Engineer: We start with an antibody Fv against the Mrr-like N-terminal domain of a Treponema restriction system protein. How does it sit?

Target: MFTATKIETEVLKILNQIEFLEKEQTIEEIFQNREKNSAATPQMIKNALNGCIAKGFAAPTGDGNFKITEEGKKQI

Starting design: VH: EVKLVESGGGLVKLGGSLKLSCAASGFTFSKYSMSWVRQTPEKRLELVAAIIRKGGTTYYPDTVKGLFTISRDNAKNTLYLQMSRLKSEDTALYYCTRLFSIGDTFSFMDYWGQGTSVTVSS VL: DIVLTQSTSSLSASLGDRVTITCRASQDINYVLSWYQQRPDGTVKLLIYYTRRLQSGVPSRFSGSGSGTDYSLTITNLEQEDIATYFCQQSDSNSGITFGGGTKLEIK

Here is the predicted structure of the unmutated complex.
């Protein structure tokens, strides 16, 4: 059983809100859309995204992007 | 149904050149980053080149930088590796791979070809 | 460069056994670790990516775990077709792609 961390949840919320992004879901793009007053650095966001993928909350797509999963939506 | 078929390997003398090809089918080639991975006679695996889906960004380890050139022709669904000034340590089985990337960051190889053998002789 | 160490280069097990293959990274690779199977004929297949995500078509008797610097591949209920060499691979974004030295599995 996995639960999302605070930063992982922030990343998942961004992915859920910008689900129409087709090409570049870069660390930089996620960083620019972080919550107001977030202390997350780009490296922290990268680590959180990796954790989300490993836990099954996000999945890579075949074109170099990724998307939130149904399990990830349960975390937010 | 994803197929990657390498060709162009063979025997080549020290200091020589060789160009490898990889024919891709069963997927939209232009949507995927690609790479070449070699396996040495000692059975070690090494990434030797990677290229993003549109051909703009490439990666080479220091061991082959300036000596190997990866390229792609998306109209022909073909990946290439130009090798120059070949040394005995370049003797290996060369695999074409389909590579997942996030932006310009390469992650893992979900499909591999059968490999093409390169032997560099003195 | 990040060095991946597979401390066991060769192991032997019986059909039906459970085996665990380890991979240690020289620094934290934050889950970005994959496992590949190379069969004796040289064919290579992805088994697991991002530590524990199972590639499509891979039997569920394969599983992965780990975090930080320590990762493992577990194979349960070993079958004859599992005779292969298993490689780990990392791709943390600040380092290139590197592979472990491989673990050859034989079934007796």
């Amino acid at each position: 059983m996995f639960t999302a961390t605070k930063i992982e949840t922030e990343v998942l919320k961004i992915l859920n809100q910008i689900e129409f992004l087709e090409k570049e879901q870069t660390i930089e793009e996620i960083f620019q859309n972080r919550e107001k007053n977030s202390a997350a650095t780009p490296q922290m966001i990268k680590n959180a995204l990796n954790g989300c993928i490993a836990k099954g909350f996000a999945a890579p797509t075949g074109d170099g992007n990724f998307k939130i999963t149904e399990e990830g939506k349960k975390q937010i | 149904e994803v197929k990657l078929v390498e060709s162009g390997g063979g025997l080549v003398k020290l200091g020589g050149s060789l160009k490898l090809s990889c024919a891709a089918s069963g997927f939209t080639f232009s949507k995927y980053s690609m790479s070449w991975v070699r396996q040495t006679p000692e059975k070690r695996l090494e990434l030797v080149a990677a290229i993003i889906r549109k051909g703009g960004t490439t990666y080479y380890p220091d061991t082959v930088k300036g000596l190997f050139t990866i390229s792609r022709d998306n109209a022909k669904n073909t990946l290439y590796l130009q090798m120059s000034r070949l040394k005995s340590e370049d003797t290996a089985l060369y695999y074409c791979t389909r590579l997942f990337s996030i932006g310009d960051t390469f992650s893992f190889m979900d499909y591999w070809g059968q490999g093409t053998s390169v032997t560099v002789s003195s | 460069d990040i060095v991946l160490t597979q401390s066991t280069s060769s192991l032997s097990a019986s059909l039906g056994d459970r085996v665990t293959i380890t991979c240690r990274a020289s620094q934290d690779i934050n889950y970005v670790l994959s496992w590949y199977q190379q069969r004796p004929d040289g064919t290579v297949k992805l088994l697991i990516y991002y530590t524990r995500r199972l590639q499509s078509g891979v039997p569920s008797r394969f599983s992965g775990s780990g975090s930080g610097t320590d990762y493992s591949l577990t194979i349960t209920n070993l079958e004859q077709e599992d005779i292969a060499t298993y490689f780990c691979q990392q791709s943390d974004s600040n380092s290139g792609i590197t592979f472990g030295g491989g673990t050859k599995l034989e079934i007796k």

Analyst: All structures and binding effects here are model predictions, not experimental findings. Numbering is sequential along each chain; H: and L: mark the binder's heavy and light chains, and unprefixed residues are the target's. The light chain lies along the helix carrying Asn47, Asn50, Ile53 and Ala54. The heavy chain meets the strand residues Pro60, Thr61 and Phe66, and Asp63 in the loop between them.

Engineer: What would you anticipate from H:p.Phe100Trp with H:p.Phe108Trp?

Analyst: A predicted decline. In CDR-H3, H:Phe100 rests on Pro60 and Thr61, while H:Phe108 makes no lasting contact. With both rings enlarged, no reliable pose emerges, and neither edit can be singled out.

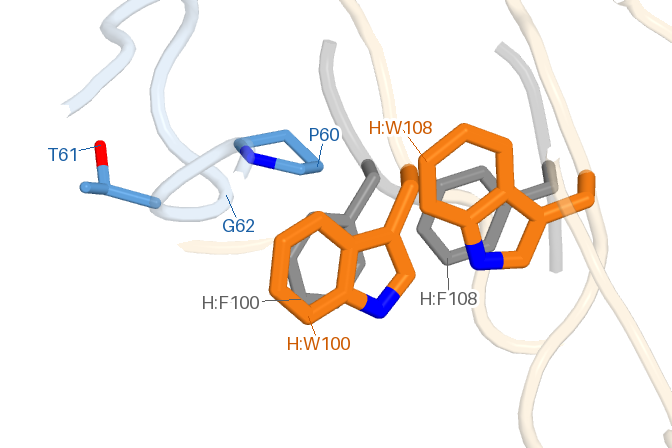
H:p.Phe100Trp and H:p.Phe108Trp near Pro60, Thr61 and Gly62, with old side chains gray, new ones orange and target residues blue. Only one of the repeated predictions is pictured each time, with dashes for its possible hydrogen bonds; the description keeps to bonds found in a majority of the models.

Engineer: Is complex formation favoured by H:p.Gly103Val with L:p.Arg52Ala?

Analyst: Disfavoured, the model says, and the pose becomes uncertain. In the baseline, our best design so far, L:Arg52 of CDR-L2 packs against Phe2 and Ala54 and hydrogen-bonds to the backbone of Ala54 and Lys55. Alanine lacks that reach. Valine may also strain CDR-H3 where H:Gly103 grazes Gly64.

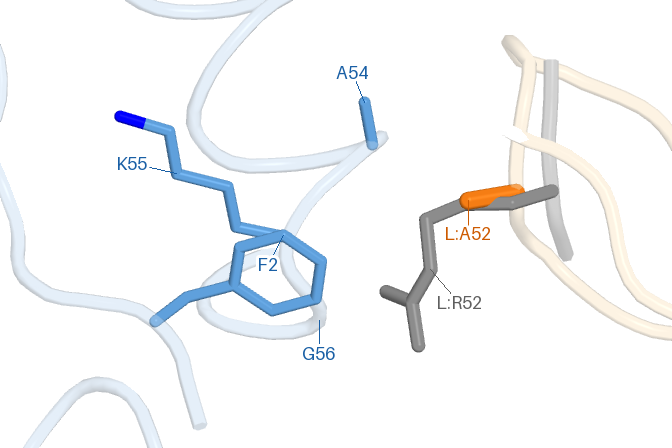
L:p.Arg52Ala beside Phe2, Ala54 and Lys55.

Engineer: What's L:p.Tyr50Asp likely to do to binding?

Analyst: Likely diminish it greatly. The L:Tyr50 ring in CDR-L2 covers Asn50 and Ile53; the variant has no dependable pose. A short, charged side chain probably suits that partly hydrophobic patch poorly.

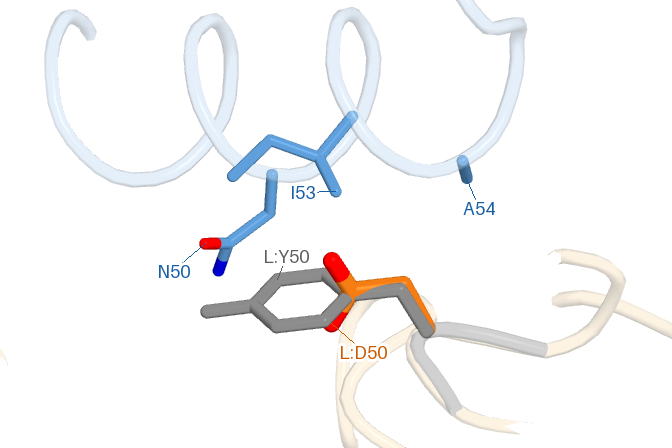
L:p.Tyr50Asp laid onto the earlier pose, near Asn50, Ile53 and Ala54.

Engineer: Should H:p.Ser101Asn with L:p.Arg53Tyr be avoided?

Analyst: Not necessarily; the pair is predicted to be about neutral. H:Asn101 settles against Gly64, which serine only brushes, and L:Tyr50 gains a hydrogen bond to Asn50. L:Tyr53 keeps arginine's hold on Ile53 but drops Gly56 and Ala58, while L:Arg52 loses packing and L:Asn30 a backbone bond. These may cancel, and the baseline stays.

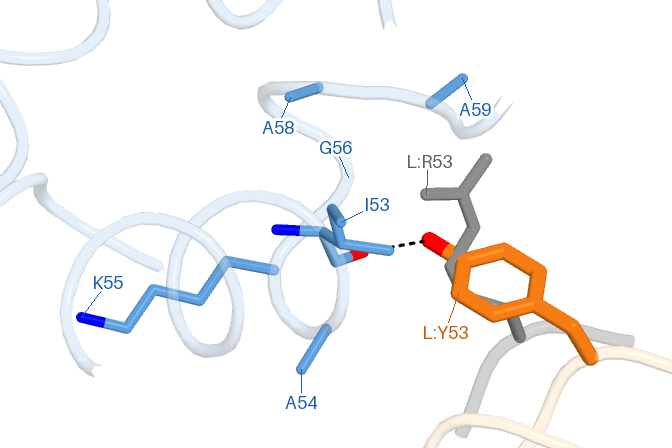
L:p.Arg53Tyr beside Ile53, Gly56 and Ala58.

Engineer: What outcome would you expect from H:p.Ile102Leu?

Analyst: A predicted improvement, making this the baseline. This CDR-H3 isoleucine packs on Phe66; leucine reaches Ile27 too. Branching farther from the backbone seems to fit this hydrophobic patch better.

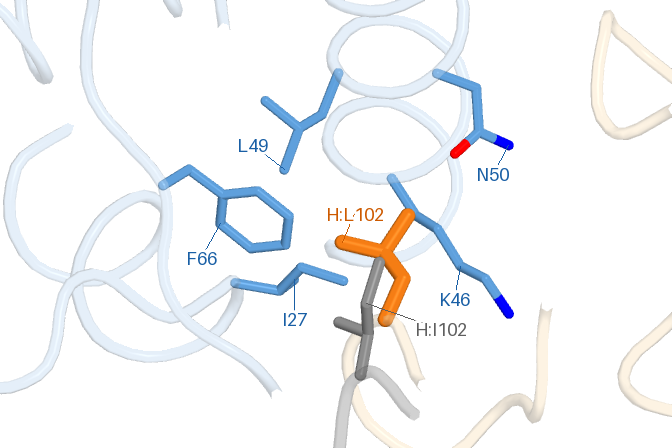
H:p.Ile102Leu near Ile27, Leu49 and Phe66, with the old binder laid onto the new pose.

Engineer: Do H:p.Phe100Trp and L:p.Asn30Phe together favour the complex?

Analyst: They do in the model, and both carry forward. H:Trp100 keeps the current contacts with Pro60 and Gly62, extends to Asp63, and hydrogen-bonds to the Gly62 backbone, which phenylalanine's ring cannot do. In CDR-L1, L:Phe30 gives up asparagine's hydrogen bonds to Asn47 but still packs there. Credit can't be divided, but the first trial's decline may reflect H:Trp108 or the earlier background.

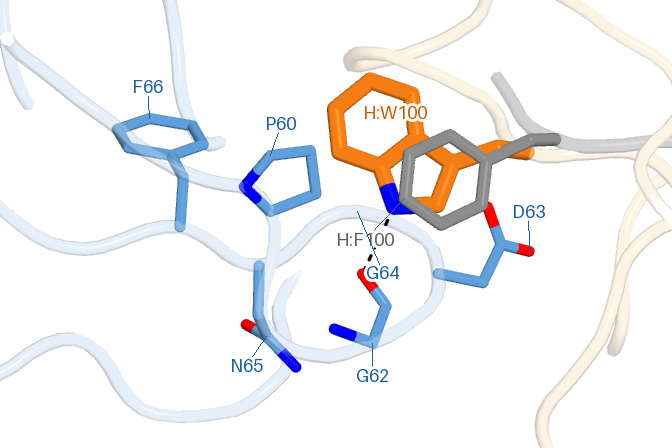
H:p.Phe100Trp beside Pro60, Gly62 and Asp63.

Engineer: What's the likely effect of H:p.Leu99Val?

Analyst: Likely next to nothing, so the baseline stands. Early in CDR-H3, leucine only skims Asp63, and the shorter valine makes no consistent contact. There seems little to lose.

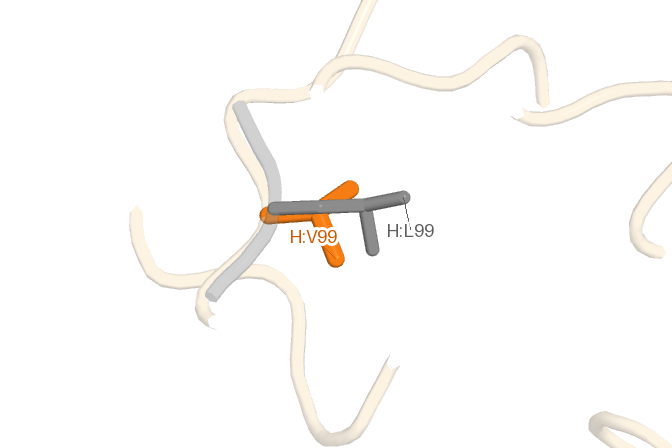
H:p.Leu99Val, with no target residue close enough to draw.

Engineer: Should we avoid H:p.Phe108Tyr with L:p.Val32Leu?

Analyst: No, they boost predicted binding and join the baseline. H:Tyr108 just reaches Pro60, unlike phenylalanine. In CDR-L1, L:Leu32 touches Asn50 more lightly than valine, while the L:Phe30 backbone gains a hydrogen bond to Asn50. A subtle loop adjustment may help, but the contacts don't settle it.

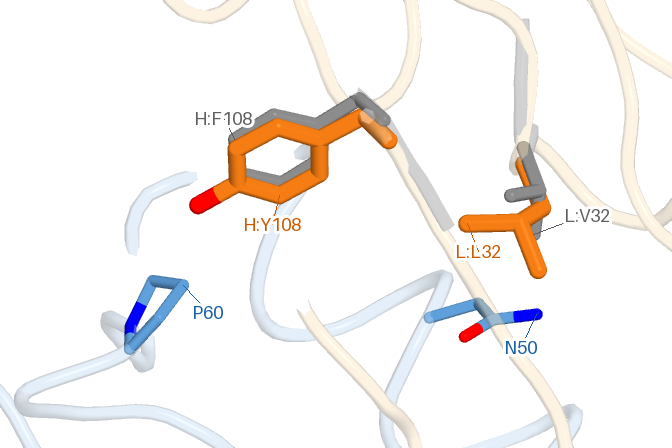
L:p.Val32Leu and H:p.Phe108Tyr near Asn50 and Pro60.

Engineer: What would you anticipate from going back with H:p.Leu102Ile?

Analyst: A decline in predicted binding. Leucine now spans Ile27, Leu49 and Phe66; isoleucine keeps only Phe66. H:Tyr32 also slips off Asp63, and L:Tyr49 off Pro60. The side chains are the same size, so shape appears to matter. Leucine stays.

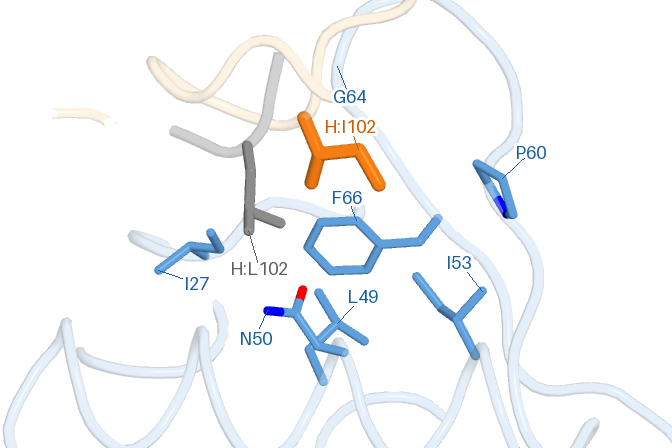
H:p.Leu102Ile near Ile27, Leu49 and Phe66.

Engineer: Is complex formation favoured or disfavoured by L:p.Tyr50Ser?

Analyst: Disfavoured in the model. Serine still meets Ile53 but loses Asn50, and new packing of L:Arg53 on Ala54 doesn't compensate. Together with the aspartate trial, this suggests a ring is needed to span the helix surface.

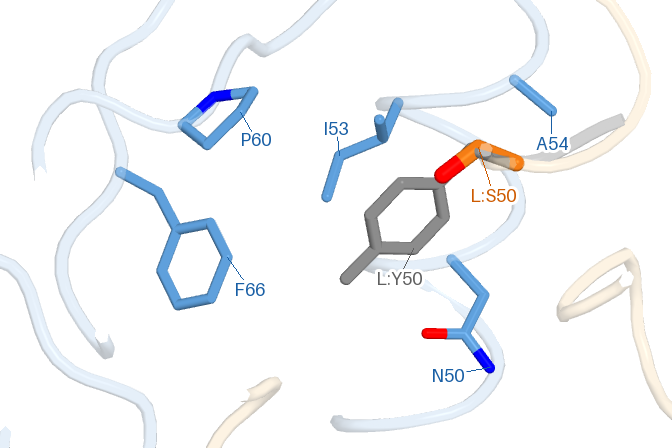
L:p.Tyr50Ser beside Asn50, Ile53 and Ala54.

Engineer: What are H:p.Leu102Gly and L:p.Tyr50Phe likely to do?

Analyst: Likely weaken binding severely. L:Phe50 retains tyrosine's packing on Asn50 and Ile53. H:Gly102, however, leaves Ile27, Leu49 and Phe66 and merely grazes Gly64, while H:Tyr32 and H:Ser33 lose Asp63. The emptied hydrophobic patch is my suspect, though neither edit is isolated.

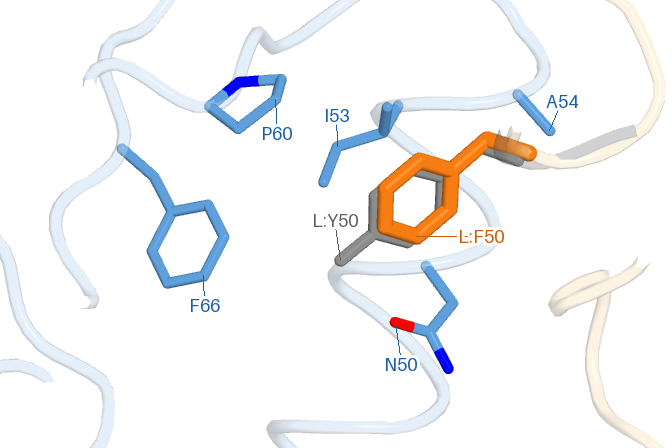
L:p.Tyr50Phe beside Asn50 and Ile53.

Engineer: Should H:p.Arg53Asp with H:p.Asp104Tyr be avoided?

Analyst: Yes, predicted binding drops sharply, with no trustworthy pose. In the baseline, H:Arg53 of CDR-H2 forms a salt bridge with Asp63 and bonds to its backbone, while H:Asp104 of CDR-H3 pairs with Lys46. The edits remove both charge pairings and could set acid against acid; either might be responsible.

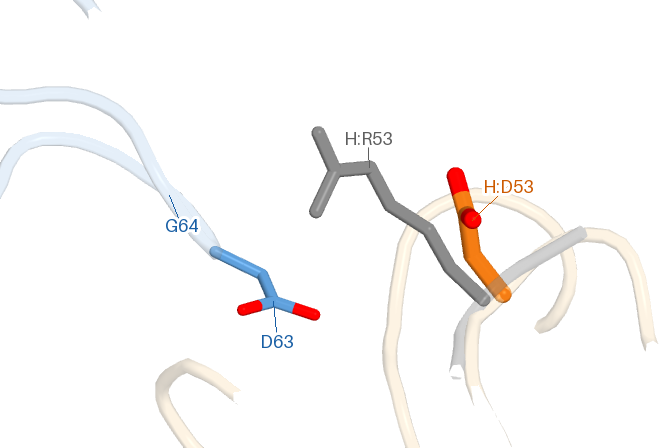
H:p.Arg53Asp laid onto the earlier pose, near Asp63 and Gly64.

Engineer: What would you expect from H:p.Ser101Thr with H:p.Phe106Leu?

Analyst: A predicted improvement, and both carry forward. Like serine in this baseline, H:Thr101 hydrogen-bonds to Asp63 through its backbone and hydroxyl. Neither H:Phe106 nor H:Leu106 steadily touches the target. The contacts don't explain the gain; threonine's branching might steady CDR-H3.

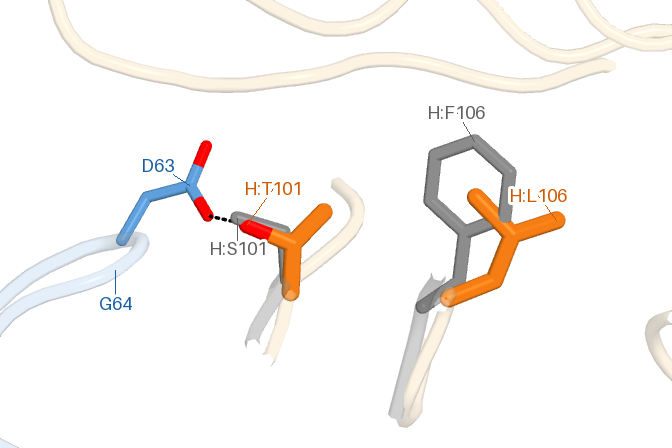
H:p.Ser101Thr and H:p.Phe106Leu, shown with Asp63 and Gly64.

Engineer: Is the complex favoured by H:p.Ser33Ala with H:p.Tyr108Phe?

Analyst: It is predicted to be disfavoured. Each edit removes a hydroxyl. In CDR-H1, H:Ala33 loses serine's hydrogen bonds to Asp63, while H:Phe108 loses the light touch on Pro60. H:Tyr32 leaves Asp63 too, and H:Arg53 loses its salt bridge. That unravelling plausibly outweighs new contacts from H:Gly103 to Gly64 and L:Tyr50 to Ala54.

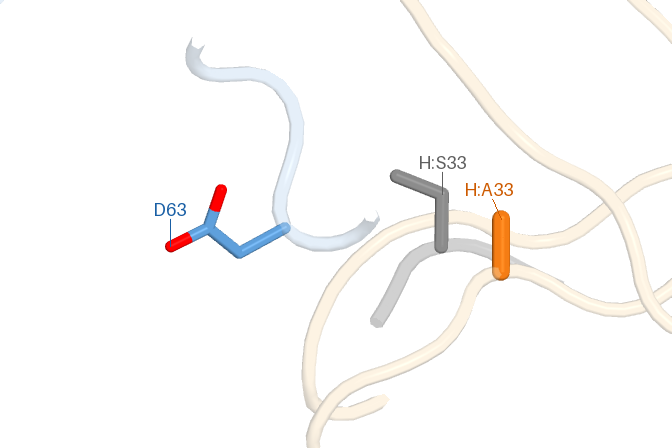
H:p.Ser33Ala beside Asp63.

Engineer: What's H:p.Thr105Asp with L:p.Thr51Ala likely to do?

Analyst: Likely very little, so the baseline holds. H:Asp105 turns threonine's hydrogen bond with Lys46 into a salt bridge, but neighbouring H:Asp104 loses its own, so the pairing seems simply to move. H:Leu102 also loses Leu49, and L:Ala51 gives up a faint contact with Ala54.

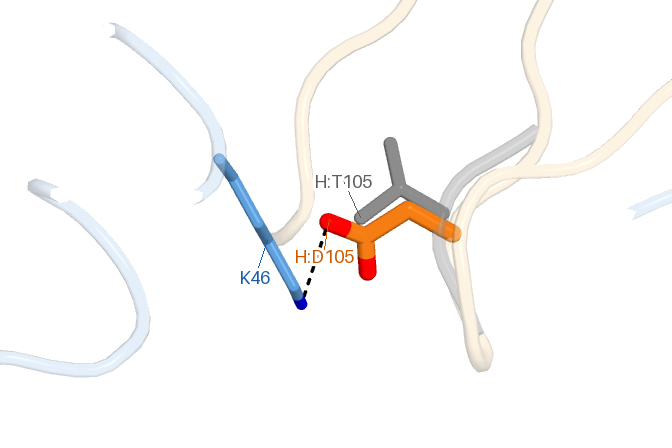
H:p.Thr105Asp beside Lys46.

Engineer: Should L:p.Asp92Phe with L:p.Ile97Pro be avoided?

Analyst: Yes, predicted binding falls steeply. Neither original CDR-L3 residue steadily contacts the target. L:Phe92 adds packing on Gln43, L:Leu32 packs on Asn50, and L:Pro97 stays clear, so the contacts don't account for the drop. Proline may distort the loop, or the lost charge may matter.

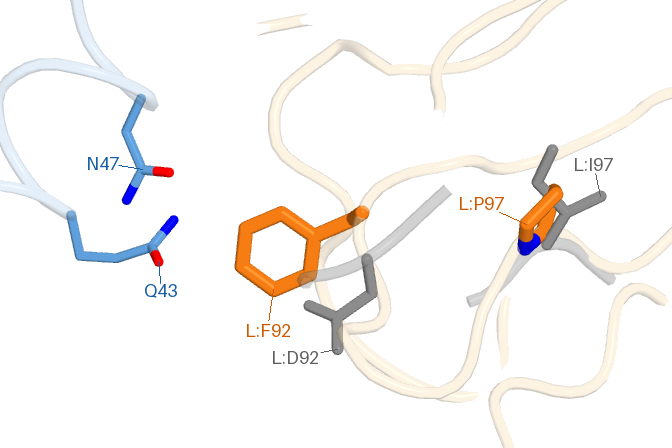
L:p.Asp92Phe and L:p.Ile97Pro, shown with Gln43 and Asn47.

Engineer: Which design comes out best overall?

Analyst: The baseline from the thirteenth trial, predicted to bind far better than the start, with a confidently modelled interface. It carries H:p.Phe100Trp, H:p.Ser101Thr, H:p.Ile102Leu, H:p.Phe106Leu, H:p.Phe108Tyr, L:p.Asn30Phe and L:p.Val32Leu.

Final design: VH: EVKLVESGGGLVKLGGSLKLSCAASGFTFSKYSMSWVRQTPEKRLELVAAIIRKGGTTYYPDTVKGLFTISRDNAKNTLYLQMSRLKSEDTALYYCTRLWTLGDTLSYMDYWGQGTSVTVSS VL: DIVLTQSTSSLSASLGDRVTITCRASQDIFYLLSWYQQRPDGTVKLLIYYTRRLQSGVPSRFSGSGSGTDYSLTITNLEQEDIATYFCQQSDSNSGITFGGGTKLEIK

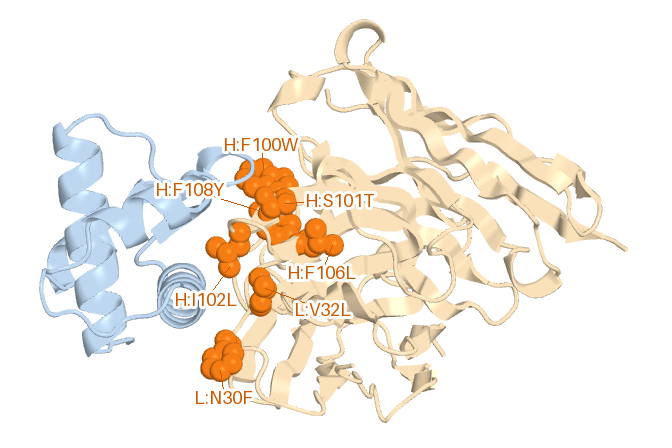
The whole final complex, with the target pale blue, the binder pale orange and side chains that differ from the start as orange spheres.

Engineer: So what does this target want from a binder?

Analyst: The predictions favour leucine at H:102, against Leu49 and Phe66, and a ring at L:50, across Asn50 and Ile53. Single edits support both.

The rest is inferred from paired edits and contacts. Asp63 suits hydroxyls at H:33 and H:101 and a positive charge at H:53. Lys46 suits a nearby acid, at H:104 or H:105. Tryptophan at H:100 covers Pro60 through Asp63, and phenylalanine at L:30 rests on Asn47. Arginines at L:52 and L:53 reach backbone around the helix end, though tyrosine appears tolerable at L:53.

The predictions argue against isoleucine or glycine at H:102, small polar residues at L:50, and stripping the partners of Asp63 and Lys46. Tryptophan at H:108, valine at H:103, alanine at L:52, phenylalanine at L:92 and proline at L:97 also warrant caution, though each appears only alongside another edit.